The target is pyruvate synthase, possibly a single domain of it.

Target sequence: MFTIRIHGRAGQGCHKAAKIIGRAAFLSGYYVQDSVVYGPERRGAPVESFVRIDNKPITERGFIINPDFILIFDDSLEYKTILQDCSESMLIINTKMPKKKFQKFVKSISVIDANDLSKEILGETLPNTMMLGALVKKFNKLSLKVIEKAIDIEIGELKTENKEALHQGYKKVR

Starting minibinder: RFIYLKLKVKLVDKNGEIVGPVWEYNYYGPYEAMKEIIASHYEDVDDEDVFVEIEVDFEEFDEDDF

Every structure and every effect on binding described here is a computer prediction, not a measurement.

## Step 1: binder Pro30 and Phe66

Leucine goes in place of Pro30, which touches target Tyr31, and valine in place of terminal Phe66, which rests on the target's helical Phe26 and Leu27. The result is a large predicted loss, and the starting design remains the baseline. No reliable binding arrangement emerges. Valine may cover the hydrophobic patch poorly, but the two effects cannot be separated.

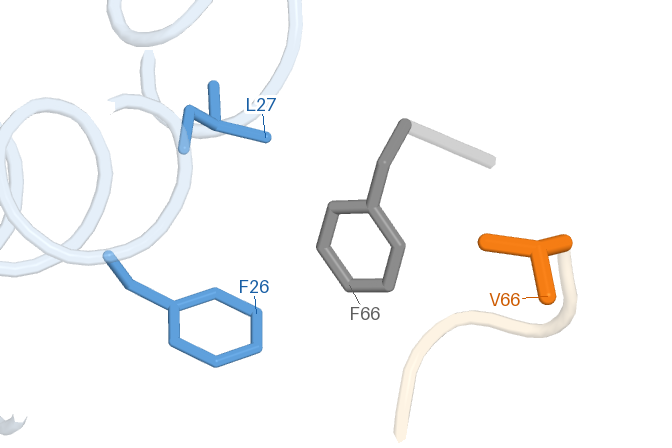
Valine in place of Phe66, overlaid on the earlier pose near target Phe26 and Leu27, with the old side chain gray, the new one orange and target residues blue. Here and below, any dashes link polar atoms that lie close in one sampled model; only those that persist from model to model count as bonds in the text.

## Step 2: binder Ile37 and His41

The first helix takes phenylalanine in place of both Ile37, which grazes target Ile58, and His41, which lies against target Arg61. The variant ranks worse and is dropped. Phe41 keeps the Arg61 contact and Phe37 reaches target Gln33, Thr59 and Arg61, but binder Tyr27 loses its hold on Gln33. The added bulk may displace a useful polar contact.

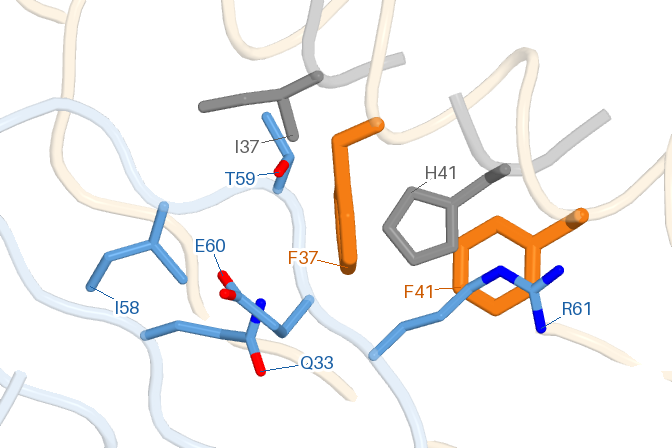
Phenylalanine in place of Ile37 and His41, with target Gln33, Ile58, Thr59 and Arg61.

## Step 3: binder Tyr25

Phenylalanine goes in place of Tyr25, a second-strand residue that contacts target Gln33, Ser35 and Arg61 and hydrogen-bonds to the Gly62 backbone. Predicted affinity falls, so tyrosine stays. The ring packs as before but the hydrogen bond is gone, suggesting that the hydroxyl helps secure this target loop.

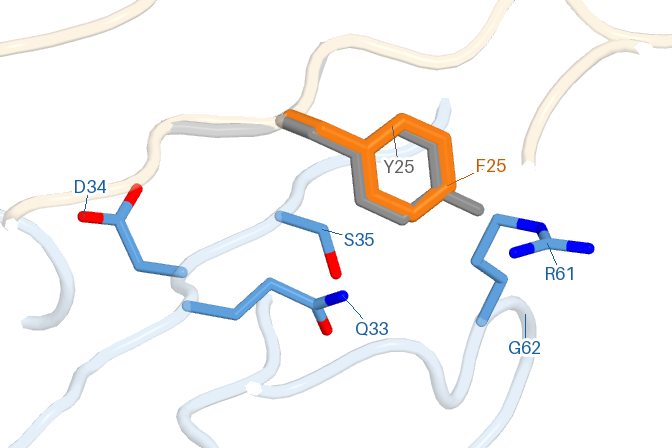
Phenylalanine in place of Tyr25, with target Gln33, Ser35, Arg61 and Gly62.

## Step 4: binder Val22

The second strand receives isoleucine in place of Val22, which pairs with the backbone of target Tyr38 and leans on that residue. This is superior by the score and becomes the baseline. The contacts are unchanged and offer no clear explanation, though both β-branched side chains suit a strand.

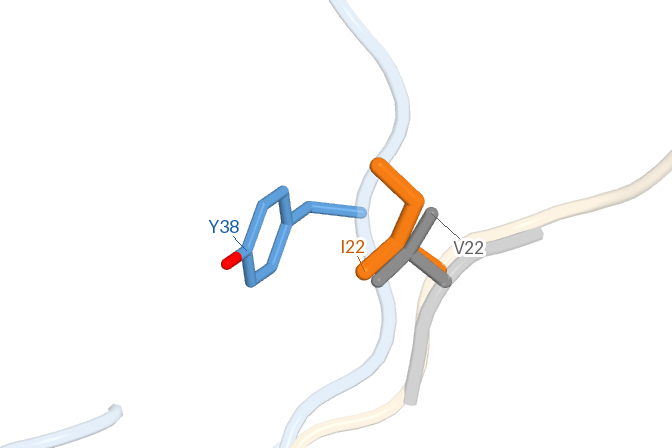
Isoleucine in place of Val22, beside target Tyr38.

## Step 5: binder Asn26

Glycine goes in place of Asn26, which meets target Asp34 through packing and through both backbone and side-chain hydrogen bonds. Predicted affinity rises, and Gly26 joins the baseline. The backbone pairing survives, while Tyr4, on the binder's first strand, now packs against Asp34 and hydrogen-bonds to it. Binder Glu59 also forms a salt bridge with target Arg23. Removing the side chain probably makes room for Tyr4.

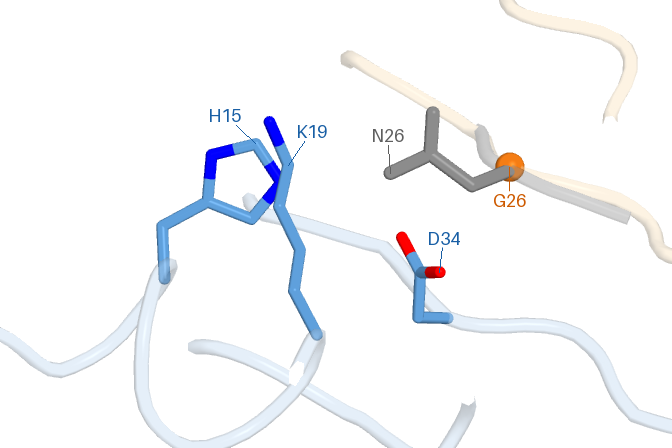
Glycine in place of Asn26, with target His15, Lys19 and Asp34.

## Step 6: binder Tyr28 and Phe61

Glutamate goes in place of Tyr28, and isoleucine in place of Phe61. Tyr28 covers target Gly22, Arg23, Phe26 and Val32, hydrogen-bonding to Arg23 and the Val32 backbone; the loop residue Phe61 touches Arg23 and Phe26. The pair brings a predicted gain, and both enter the baseline.

Glu28 takes over from binder Glu59 as the salt-bridge partner of Arg23 and also bonds to its backbone. It gives up the Val32 backbone pairing and sits near the like charge of target Asp34. Ile61 keeps the old contacts. Charge pairing is a plausible benefit, but neither replacement is tested alone.

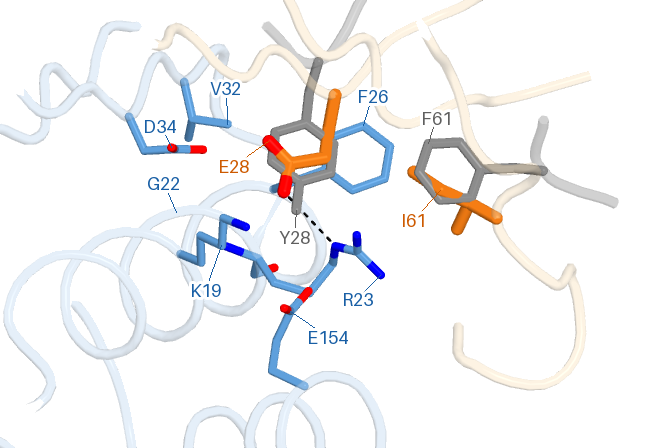
Glutamate in place of Tyr28 and isoleucine in place of Phe61, with target Arg23, Phe26, Val32 and Asp34.

## Step 7: binder Glu24

Aspartate goes in place of Glu24, which pairs with the backbone of target Val36, packs against Val36 and Tyr38, and hydrogen-bonds to Tyr38. The design ranks far worse, and Glu24 stays. The complex cannot be modelled with confidence. Charge is conserved, so the likelier causes are aspartate's shorter reach and poorer fit to strand geometry.

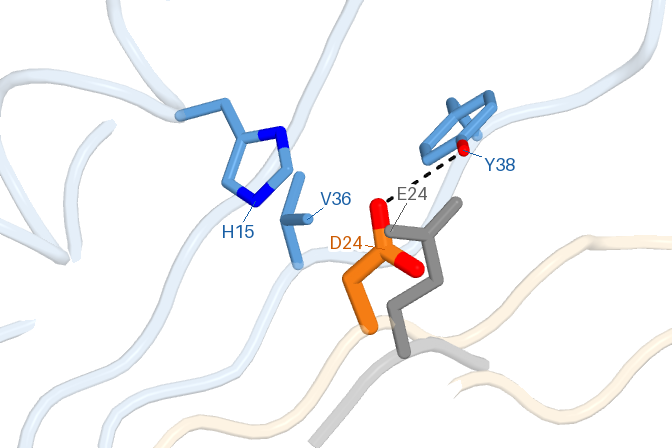
Aspartate in place of Glu24, with target His15, Val36 and Tyr38.

## Step 8: binder Gly26

This step puts tyrosine in place of Gly26, whose only contact is backbone pairing with target Asp34. Predicted affinity falls sharply, leaving the baseline as it is. The new ring touches target His15, Lys19 and Asp34, but binder Tyr4 leaves Asp34 for Arg23, and binder Ile61 loses Arg23. The ring seems to occupy space that Tyr4 needs.

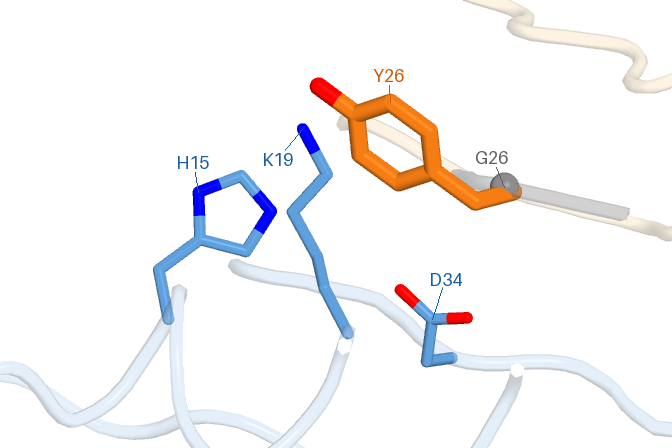
Tyrosine in place of Gly26, with target His15, Lys19 and Asp34.

## Step 9: binder Pro21

Leucine goes in place of Pro21, which touches target Val37 from the loop before the second strand. A large predicted loss follows, and proline is kept. Leucine still reaches Val37 and some contacts appear elsewhere, but binder Tyr25 loses its bond to target Gly62, and binder Trp23 and Tyr4 lose some packing. Proline's rigidity may help align the strand.

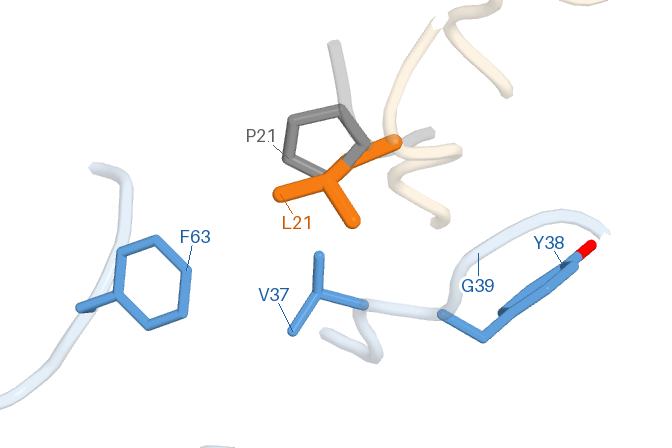
Leucine in place of Pro21, with target Val37, Tyr38 and Phe63.

## Step 10: binder Gly26

Arginine goes in place of Gly26, the backbone partner of target Asp34. The variant is far inferior by the score and is set aside. Arg26 forms salt bridges with target Asp34 and Glu154 and bonds to the Lys19 backbone, yet it lies near the positive Arg23 and binder Tyr4 again leaves Asp34. Even new salt bridges apparently fail to offset crowding here.

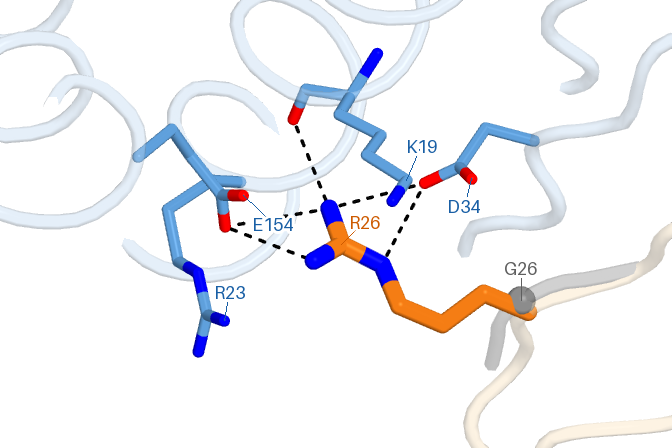
Arginine in place of Gly26, with target Lys19, Arg23, Asp34 and Glu154.

## Step 11: binder Trp23 and Glu28

Lysine goes in place of Trp23, which nestles among target Ser35, Val37, Phe50, Gly62 and Phe63, and aspartate in place of Glu28, the salt-bridge partner of target Arg23. Predicted affinity falls steeply, and neither is adopted. No dependable pose is found. Lysine would bring charge into a largely hydrophobic site and aspartate might fall short of Arg23; either could be responsible.

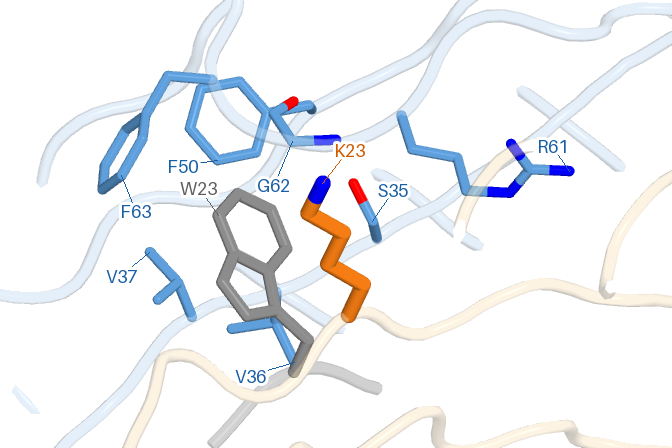
Lysine in place of Trp23, overlaid on the earlier pose near target Val37, Phe50 and Phe63.

## Step 12: binder Ile22

Valine returns in place of Ile22, which packs and pairs with target Tyr38. The ranking is about level, and the baseline keeps isoleucine. Valine makes the same contacts, so the advantage seen in step 4 looks uncertain or dependent on the surrounding sequence.

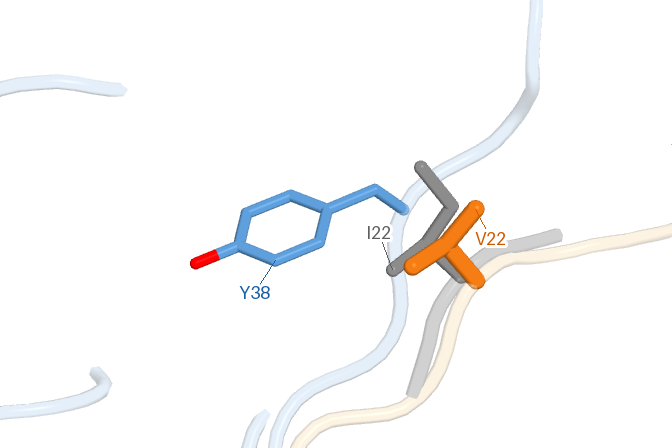
Valine in place of Ile22, beside target Tyr38.

## Step 13: binder Tyr27

Phenylalanine goes in place of Tyr27, a strand residue that rests on target Gln33 and hydrogen-bonds to it. This ranks much worse and is not carried forward. The ring still touches Gln33, but the bond disappears, and binder Tyr4, Pro21 and Trp23 each lose packing while other contacts form. The hydroxyl probably helps position the whole strand.

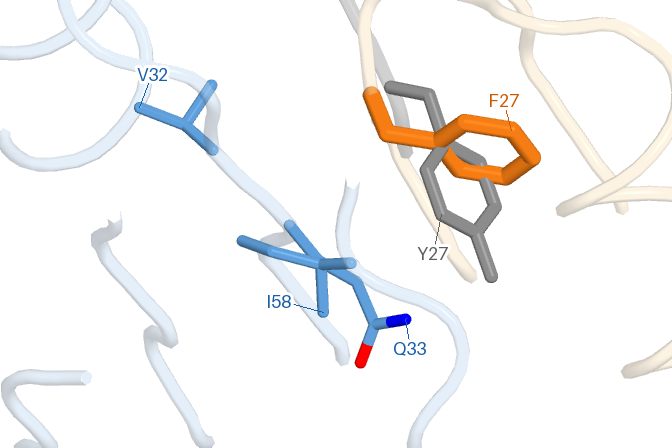
Phenylalanine in place of Tyr27, with target Val32, Gln33 and Ile58.

## Step 14: binder Ile22 and Tyr25

Valine goes in place of Ile22, beside target Tyr38, and leucine in place of Tyr25, which spans target Gln33, Ser35 and Arg61 and bonds to Gly62. The predicted loss is large, so the baseline stands. The model yields no trustworthy pose. Since Val22 alone is neutral in step 12, Leu25 is the likely cause: it has neither the ring nor the hydroxyl.

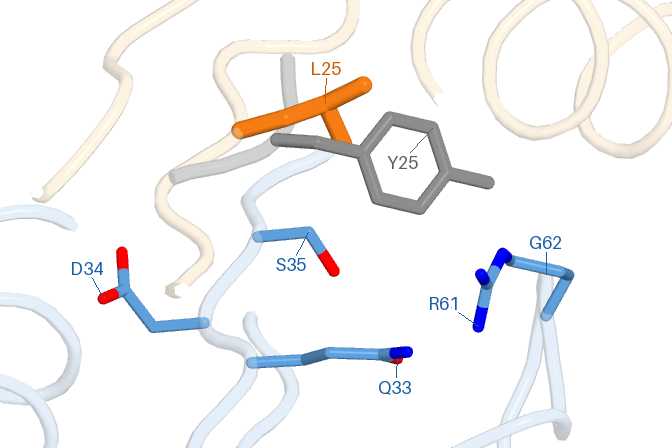
Leucine in place of Tyr25, with target Gln33, Ser35, Arg61 and Gly62.

## Step 15: binder Glu24

Tyrosine goes in place of Glu24, which lies across target Val36 and Tyr38 and hydrogen-bonds to both. Predicted affinity is essentially unchanged, and glutamate is retained. Tyr24 preserves the backbone pairing and packs on both residues, though the Tyr38 hydrogen bond goes, as does packing by binder Ile22. Taken with step 7, this suggests that reach and strand compatibility matter more than charge.

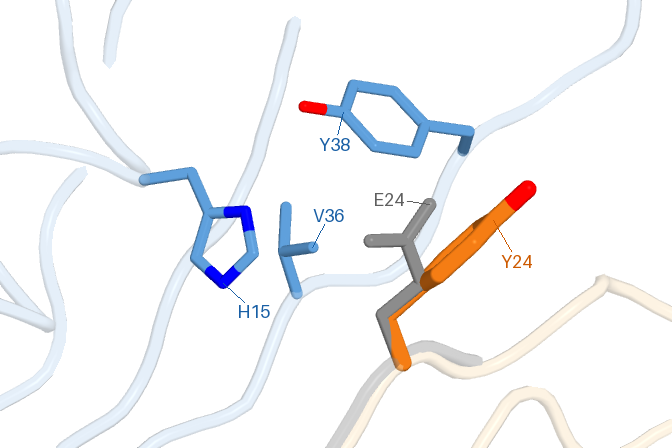
Tyrosine in place of Glu24, with target His15, Val36 and Tyr38.

## Step 16: binder Ile22

Threonine goes in place of Ile22, the strand partner of target Tyr38. By the score it is greatly inferior, and isoleucine stays. The contacts persist, so they do not account for the drop. Threonine resembles the tolerated valine in shape, which points to its polarity as the problem.

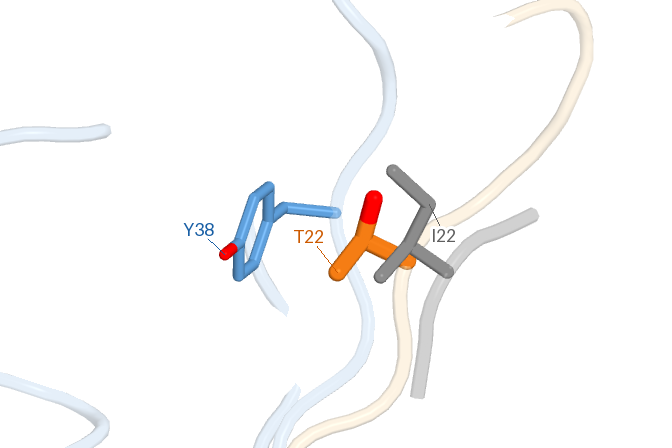
Threonine in place of Ile22, beside target Tyr38.

## Step 17: binder Gly26

Asparagine is restored in place of Gly26, which meets target Asp34 through its backbone alone. The design ranks far worse, and glycine remains. Asn26 regains its contacts with Asp34, but the pose shifts: binder Tyr4 stops packing on Asp34, and binder Glu28 and Ile61 stop packing on target Arg23. Even a modest side chain seems to disturb this region.

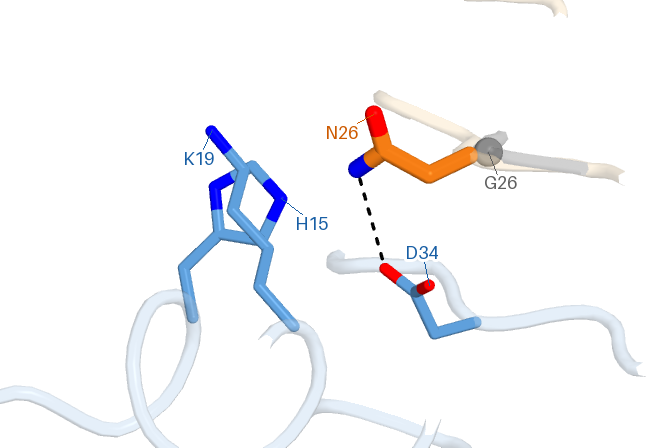
Asparagine in place of Gly26, with target His15, Lys19 and Asp34.

## The resulting design

The best design is the baseline from step 6, carrying Ile22, Gly26, Glu28 and Ile61. It ranks far better than the start, and its interface is predicted with confidence.

Final sequence: RFIYLKLKVKLVDKNGEIVGPIWEYGYEGPYEAMKEIIASHYEDVDDEDVFVEIEVDFEEIDEDDF

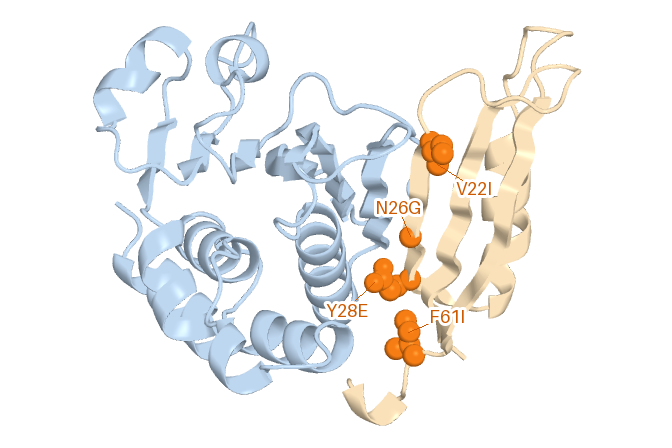
The final complex, with the target pale blue, the binder pale orange and side chains that differ from the start as orange spheres.

## What the predictions favor

The predictions favor a binder strand that pairs through its backbone with target Asp34, Val36 and Tyr38. Along the binder, they favor proline at 21, hydrophobic isoleucine or valine at 22, and a long side chain such as glutamate or tyrosine at 24. Tyrosines at 25 and 27 supply hydroxyls for target Gly62 and Gln33. Glycine at 26 appears to leave Tyr4 room to reach target Asp34.

Support is less direct for binder Trp23 against target Val37, Phe50 and Phe63, for Glu28 opposite target Arg23, and for hydrophobic Ile61 and Phe66 over target Phe26, since these positions change only in pairs.

The modelled results argue against a side chain at binder position 26, removing either tyrosine hydroxyl, leucine at 21, threonine at 22, aspartate at 24, and phenylalanines at 37 and 41 together. Extra contacts tend to rank poorly when they cost the existing ones along the strand.